User: The target is a thioesterase domain-containing protein from Mytilinidiaceae: MPTEYFEDFATHPWVQTLLSDSTIIKSPLSSRAPDPAEGVSNSFFATTLHTKRAVRAYISCSRPDPNASSSDTEPPAHENYIIVSVGDGLDGADGRLHGGFSAALLDQVMGGCAVMCNNMGSSPATKEMYVRFRKPVATPGVILARATVEKVEGKRTWVKGWVEDGMGTVYAEGKATFVRVGAVEKL

The starting minibinder is: MRRGGLEFTVEYRIVRYRGVEMIVVEVTVRRNGRTTVLEFSFLVDDADDPETIRELIERSIRVSEQLFR

A model of the two together, with the target as the first chain:
């Protein structure tokens, strides 16, 4: 009784184009599964939204950012991607994706980008996030979230992100700061 | 393993954590010396069921073929 509807991607040639790029690698972060070794449940995407009406399918991947100048990152900066199929269970207005979900998706893709760049562990903390909504997203639909590193400084990473139709149309933009969280003993 | 100039290698893992059972299938797709790895995560009722595992592996390969054709 699988809960992933990956066949939704088959009718979107841009998904095929992206995944066929020879520089694409599997994201070192799991797509939407728990990470018990890190004490991370991922429950928001892994279970709560893992339904036929919400996040119907989810693929994550990345590649080295060819535009990352010699600026700064060790290891080299990556462009991070999340491809999702979204259903009407995520509506705000009828047939329109809730803006709050777009923000959560941006947080997910930008946070993953920061982790890859800074070895921040599997769940860095979002310090600040700004979202600008440009165009409505119809549901059901297949969308791309994309993120790149803007700057790394100490325990902080500044990241930019976009929610797109996968063909160059931008639905929403994000900027965020993530901070490395050290191990914390629980009481 | 499949026609159309694609080769597939599949691995899977079972994840159990806080009452969640998942089968995570990793498909490696090879074509003309190029390699792409896809990860598929499935919520399941019984991750130890061999028939469920077989079906999810087969589905993951089929979807991967569709995505790369």
């Amino acid at each position: 009784m699988p809960t992933e509807y990956f066949e939704d991607f088959a009718t979107h040639p841009w998904v095929q184009t992206l995944l066929s790029d020879s520089t694409i690698i599997k994201s070192p972060l799991s797509s939407r599964a728990p990470d018990p070794a890190e004490g991370v449940s991922n429950s928001f995407f892994a279970t709560t939204l893992h339904t036929k009406r919400a996040v119907r399918a989810y693929i994550s991947c990345s590649r080295p950012d060819p535009n990352a100048s010699s600026s700064d990152t060790e290891p080299p900066a990556h462009e991070n991607y999340i491809i999702v199929s979204v259903g009407d269970g995520l509506d705000g207005a009828d047939g329109r994706l809730h803006g709050g979900f777009s923000a959560a998706l941006l947080d997910q893709v930008m946070g993953g980008c920061a982790v890859m760049c800074n070895n921040m562990g599997s769940s860095p903390a979002t310090k600040e996030m700004y979202v600008r909504f440009r165009k409505p997203v119809a549901t059901p639909g297949v969308i791309l979230a994309r993120a790149t590193v803007e700057k790394v400084e100490g325990k902080r990473t500044w990241v930019k992100g976009w929610v797109e139709d996968g063909m160059g149309t931008v639905y929403a933009e994000g900027k965020a700061t993530f901070v490395r969280v050290g191990a914390v003993e629980k009481l | 393993m499949r026609r159309g100039g694609l080769e597939f290698t599949v691995e899977y893992r079972i994840v159990r954590y806080r009452g969640v059972e998942m089968i995570v299938v990793e498909v490696t797709v090879r074509r003309n010396g190029r390699t792409t790895v896809l990860e598929f995560s499935f919520l399941v009722d019984d991750a130890d069921d061999p028939e469920t595992i077989r079906e999810l592996i087969e589905r993951s390969i089929r979807v991967s073929e569709q995505l790369f054709r």

Where do they meet?

Expert: The binder's strands and helix cover the target's N-terminal stretch from P2 to S20, its loop residues K26 to P34, and nearby P36, T47 and H50. All structures and binding effects here are model predictions, so experiments might show otherwise.

User: With the starting binder as the reference, does E39Q/L43I/L67R help or hurt?

Expert: It is predicted to hurt badly, leaving no reliable binding mode. Binder E39 pairs with target K26, a salt bridge that neutral glutamine cannot make. L67R puts a charge where leucine meets target F9. Either could matter.

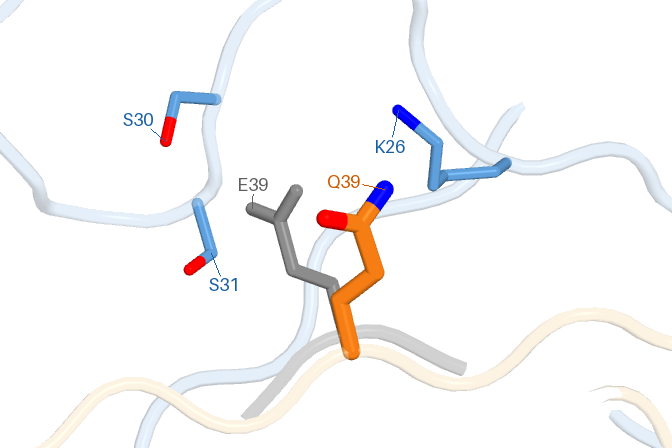
E39Q overlaid on the reference pose near target K26, S30 and S31, with the old side chain gray, the new orange and target residues blue. These views use one predicted model apiece and draw its polar contacts as dashes; only those that persist from model to model count as bonds in the text.

User: Hypothetically, would R34L/E39I/L56I give a worse binder or a better one?

Expert: Worse, in the model. Binder L34 gains contact with target S22, but I39 gives up the bridge to target K26 and its hydrogen bond to S31. On the binder's helix, I56 loses touch with target P2.

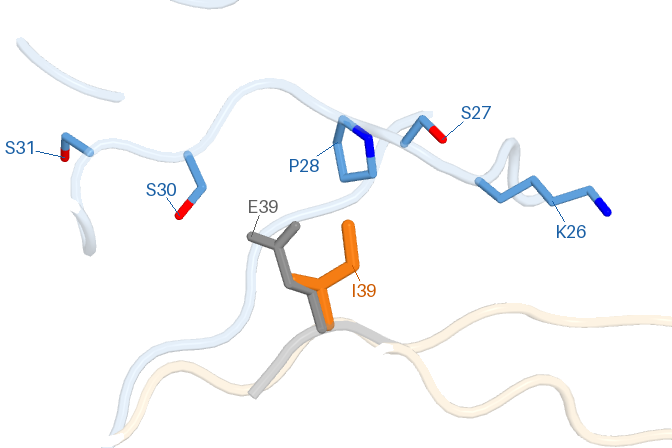
E39I with target K26, S27, P28, S30 and S31.

User: Is Y17H/V37M/L43I affinity-enhancing, affinity-reducing or neutral?

Expert: Affinity-reducing, by prediction. Binder H17 no longer reaches target G39, and I43 keeps target H50 but loses T47. The longer M37 shifts from target K26 to S27 and P28.

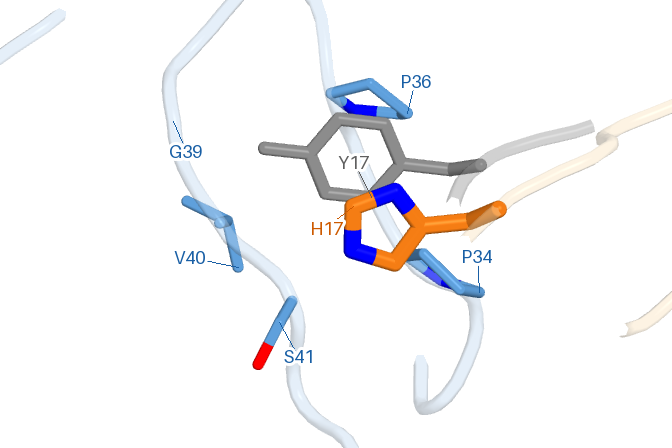
Y17H with target P34, P36, G39, V40 and S41.

User: Does R16K/E26R/L43N/Q66R lose affinity?

Expert: Yes, a loss is predicted. Reversing binder E26's charge removes its salt bridge to target K26. Polar N43 trades leucine's contacts with target T47 and H50 for a backbone hydrogen bond to T3.

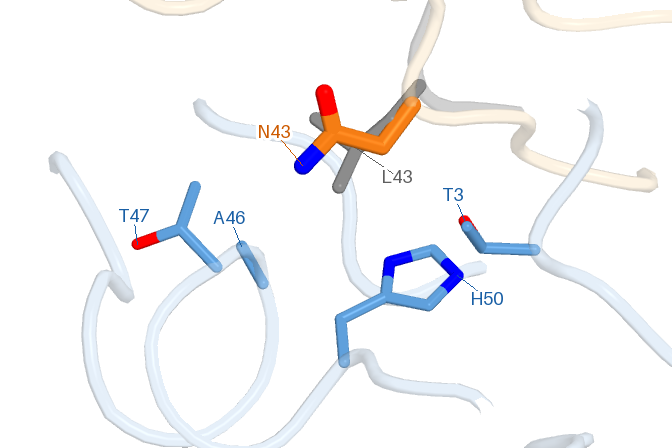
L43N with target T3, A46, T47 and H50.

User: Does V20W/L38M/S41D/R69S help or hurt?

Expert: It is expected to hurt greatly, and the complex becomes uncertain. Tryptophan may be too bulky where binder V20 meets target T47, and aspartate may fit poorly at binder 41, even beside target R32.

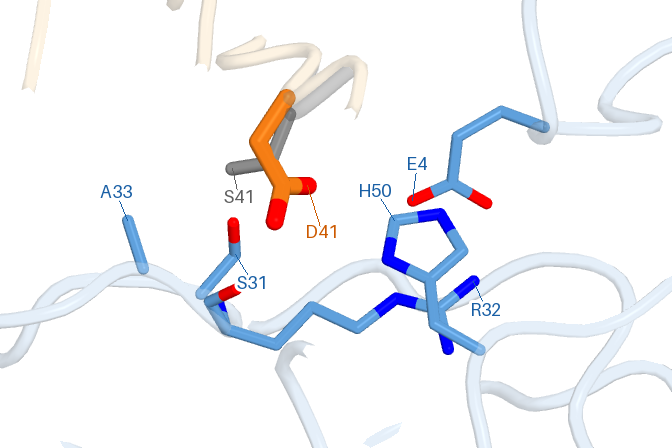
S41D overlaid on the reference pose near target E4, S31, R32, A33 and H50.

User: Would F40A/S41A/I61L leave this design worse at binding the target, or better?

Expert: Better, as modelled, so it becomes the reference. Binder A40 and A41 still touch target F6 and R32, while L61 stays off the interface. Binder L38 now reaches target I59, and binder R31 hydrogen-bonds to target S20's backbone. Smaller side chains may let the strand settle closer.

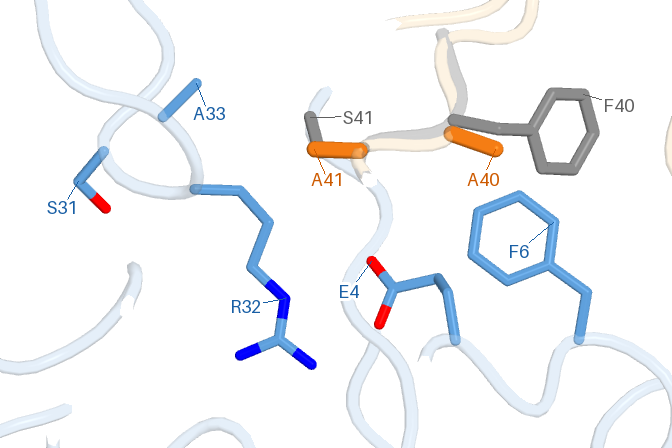
S41A and F40A with target E4, F6, S31, R32 and A33.

User: How would you classify L38S/L43R/R59T/F68R?

Expert: Strongly affinity-reducing in the prediction, with no dependable pose. Polar or charged residues replace three hydrophobic binder side chains that meet target F6, I59, T47, H50 and L19. Threonine also cannot reproduce binder R59's salt bridge to target E7.

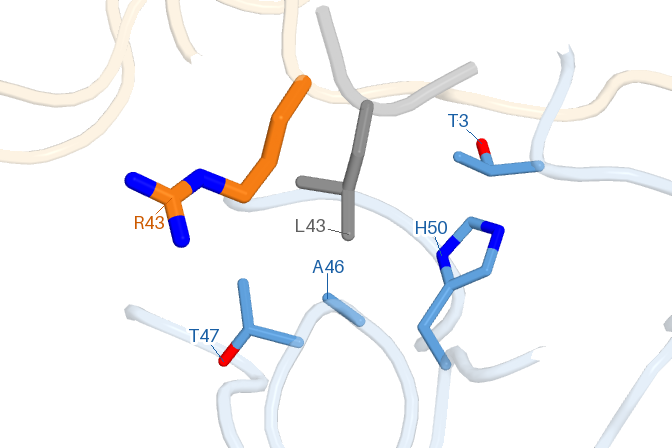
L43R overlaid on the reference pose near target T3, A46, T47 and H50.

User: Does Y17H/M22Y/T36I/L43I lose affinity?

Expert: No, it gains predicted affinity and becomes the reference. Binder Y22 lies against target P34 and A46, adding hydrogen bonds to T47 and the A46 backbone that methionine lacked. Binder I36 brings a hydrophobic group to target L19 and S20. Y17H and L43I also appear in a design predicted to be weaker, so M22Y and T36I are the likelier contributors.

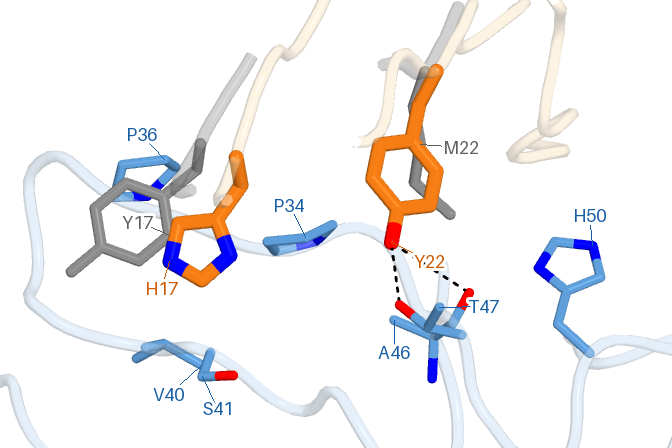
M22Y and Y17H with target P34, P36, V40, S41, A46, T47 and H50.

User: Does F8L/E21Q/Q66L help or hurt?

Expert: It helps, by prediction, and is carried forward as the reference. On the binder's helix, Q66 only grazes target E7, whereas L66 rests against E7 and A10. That added nonpolar contact is a plausible cause, although binder positions 8 and 21 could act indirectly.

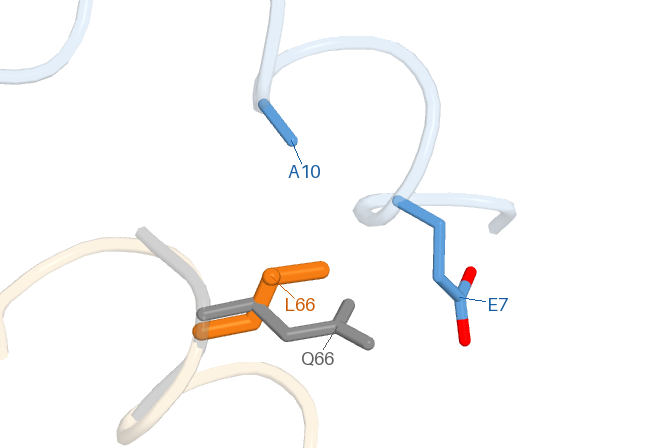
Q66L with target E7 and A10.

User: Would Y22R/R34H/F42D be a worse binder or a better one?

Expert: Neither, in the model, so the reference stays. Binder R22 keeps tyrosine's contacts, including both hydrogen bonds. Binder D42 adds hydrogen bonds to the backbone of target T3 and E4, while H34 loses the one to target S20. These changes may offset each other.

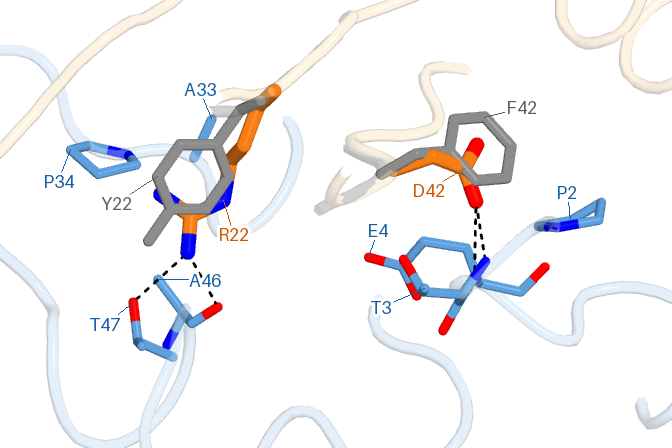
Y22R and F42D with target P2, T3, E4, A33, P34, A46 and T47.

User: Is L38I/I43H/F68Y enhancing, reducing or neutral?

Expert: It is predicted to be sharply reducing, and its placement is unreliable. Histidine adds polarity against target H50, and tyrosine adds a hydroxyl near target Q16 and L19. The old contacts do not readily explain so large a drop.

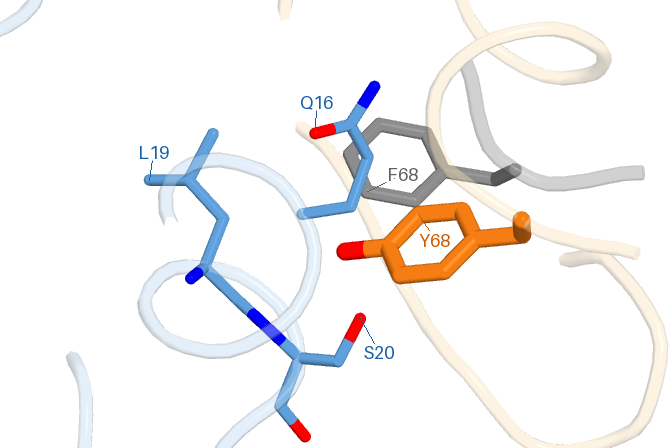
F68Y overlaid on the reference pose near target Q16, L19 and S20.

User: Does V37I/R59W/V63A/F68V lose affinity?

Expert: Yes, the computed loss is large. Binder W59 touches target P2 but forfeits the salt bridge to E7 and hydrogen bonds to the T3 and E4 backbone. The smaller A63 loses target E7, and V68 loses Q16 and L19, probably loosening the hold of the binder's helix.

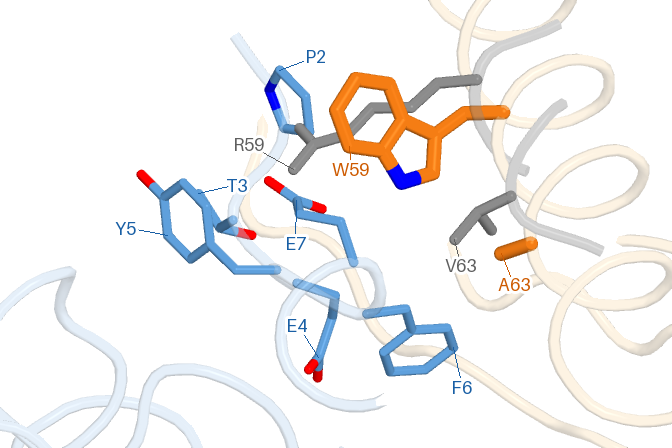
R59W and V63A with target P2, T3, E4, Y5, F6 and E7.

User: Does I36T/A40E/L66Q help or hurt?

Expert: It is predicted to hurt severely, with no trustworthy pose. Two mutations restore polar residues where the binder meets target L19 and A10. A40E also places a negative charge beside target E4 and hydrophobic F6, which is probably unfavorable.

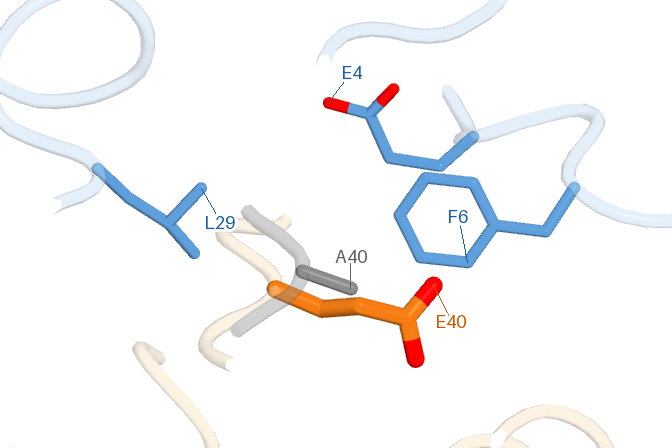
A40E with target E4, F6 and L29.

User: Hypothetically, would A40R/A41P/L66K leave the design worse at binding the target, or better?

Expert: Much worse, the model suggests. Binder P41 loses alanine's backbone hydrogen bond to target H50, and proline generally disrupts strands. Binder R40 keeps target F6 but loses E4, while K66 only brushes target A10.

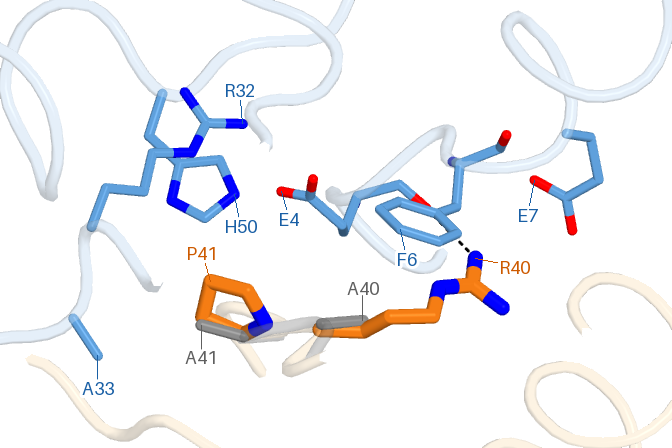
A41P and A40R with target E4, F6, E7, R32, A33 and H50.

User: How would you classify Y22F/E39A/A40R/R59E?

Expert: Strongly affinity-reducing, by prediction. Without the hydroxyl, binder F22 loses both hydrogen bonds to target A46 and T47. Binder A39 drops the bridge to target K26, and E59 faces a like charge in target E7. R40's new hydrogen bond to target E4's backbone apparently cannot compensate.

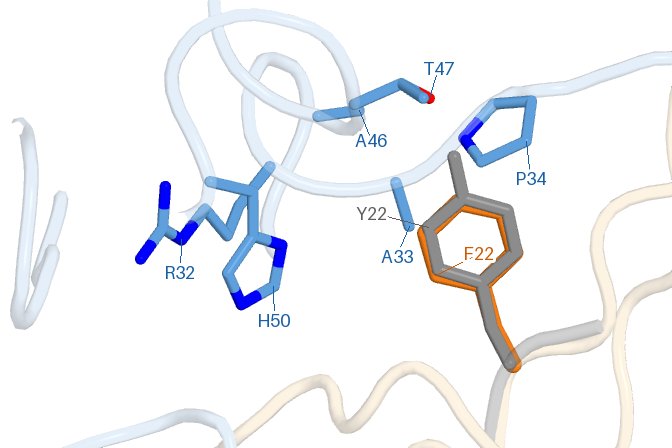
Y22F with target R32, A33, P34, A46, T47 and H50.

User: Which design is best overall?

Expert: The one combining F40A/S41A/I61L, Y17H/M22Y/T36I/L43I and F8L/E21Q/Q66L, predicted to bind far better than the start: MRRGGLELTVEYRIVRHRGVQYIVVEVTVRRNGRTIVLEAAFIVDDADDPETIRELIERSLRVSELLFR

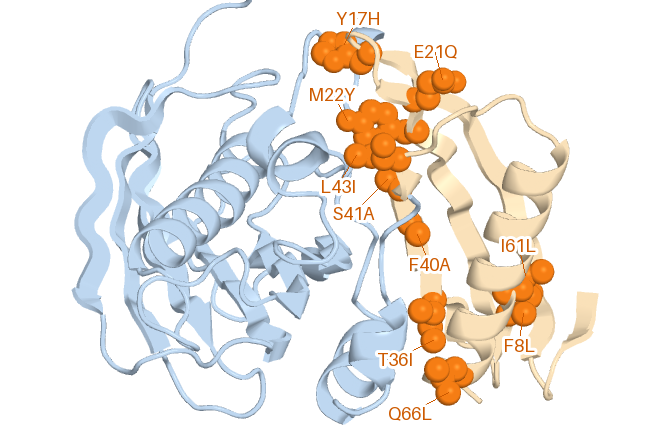
The final complex, with the target pale blue, the binder pale orange and side chains that differ from the start as orange spheres.

User: What does this target want from a binder?

Expert: The mutations all come in groups, so each preference is an inference. The predictions favor complementary charges: glutamates at binder 26 and 39 for target K26, and arginine at binder 59 for target E7. Binder 22 suits a long hydrogen-bond donor, tyrosine or arginine, reaching target A46 and T47. Small alanines suit binder 40 and 41, against target F6 and R32.

Hydrophobic side chains are favored at binder 36 and 68 for target L19, at 43 for target H50, and at 63, 66 and 67 along the target helix from F6 to A10. The predictions argue against breaking the salt bridges, making those hydrophobic positions polar, placing a charge at binder 40, or putting proline at 41.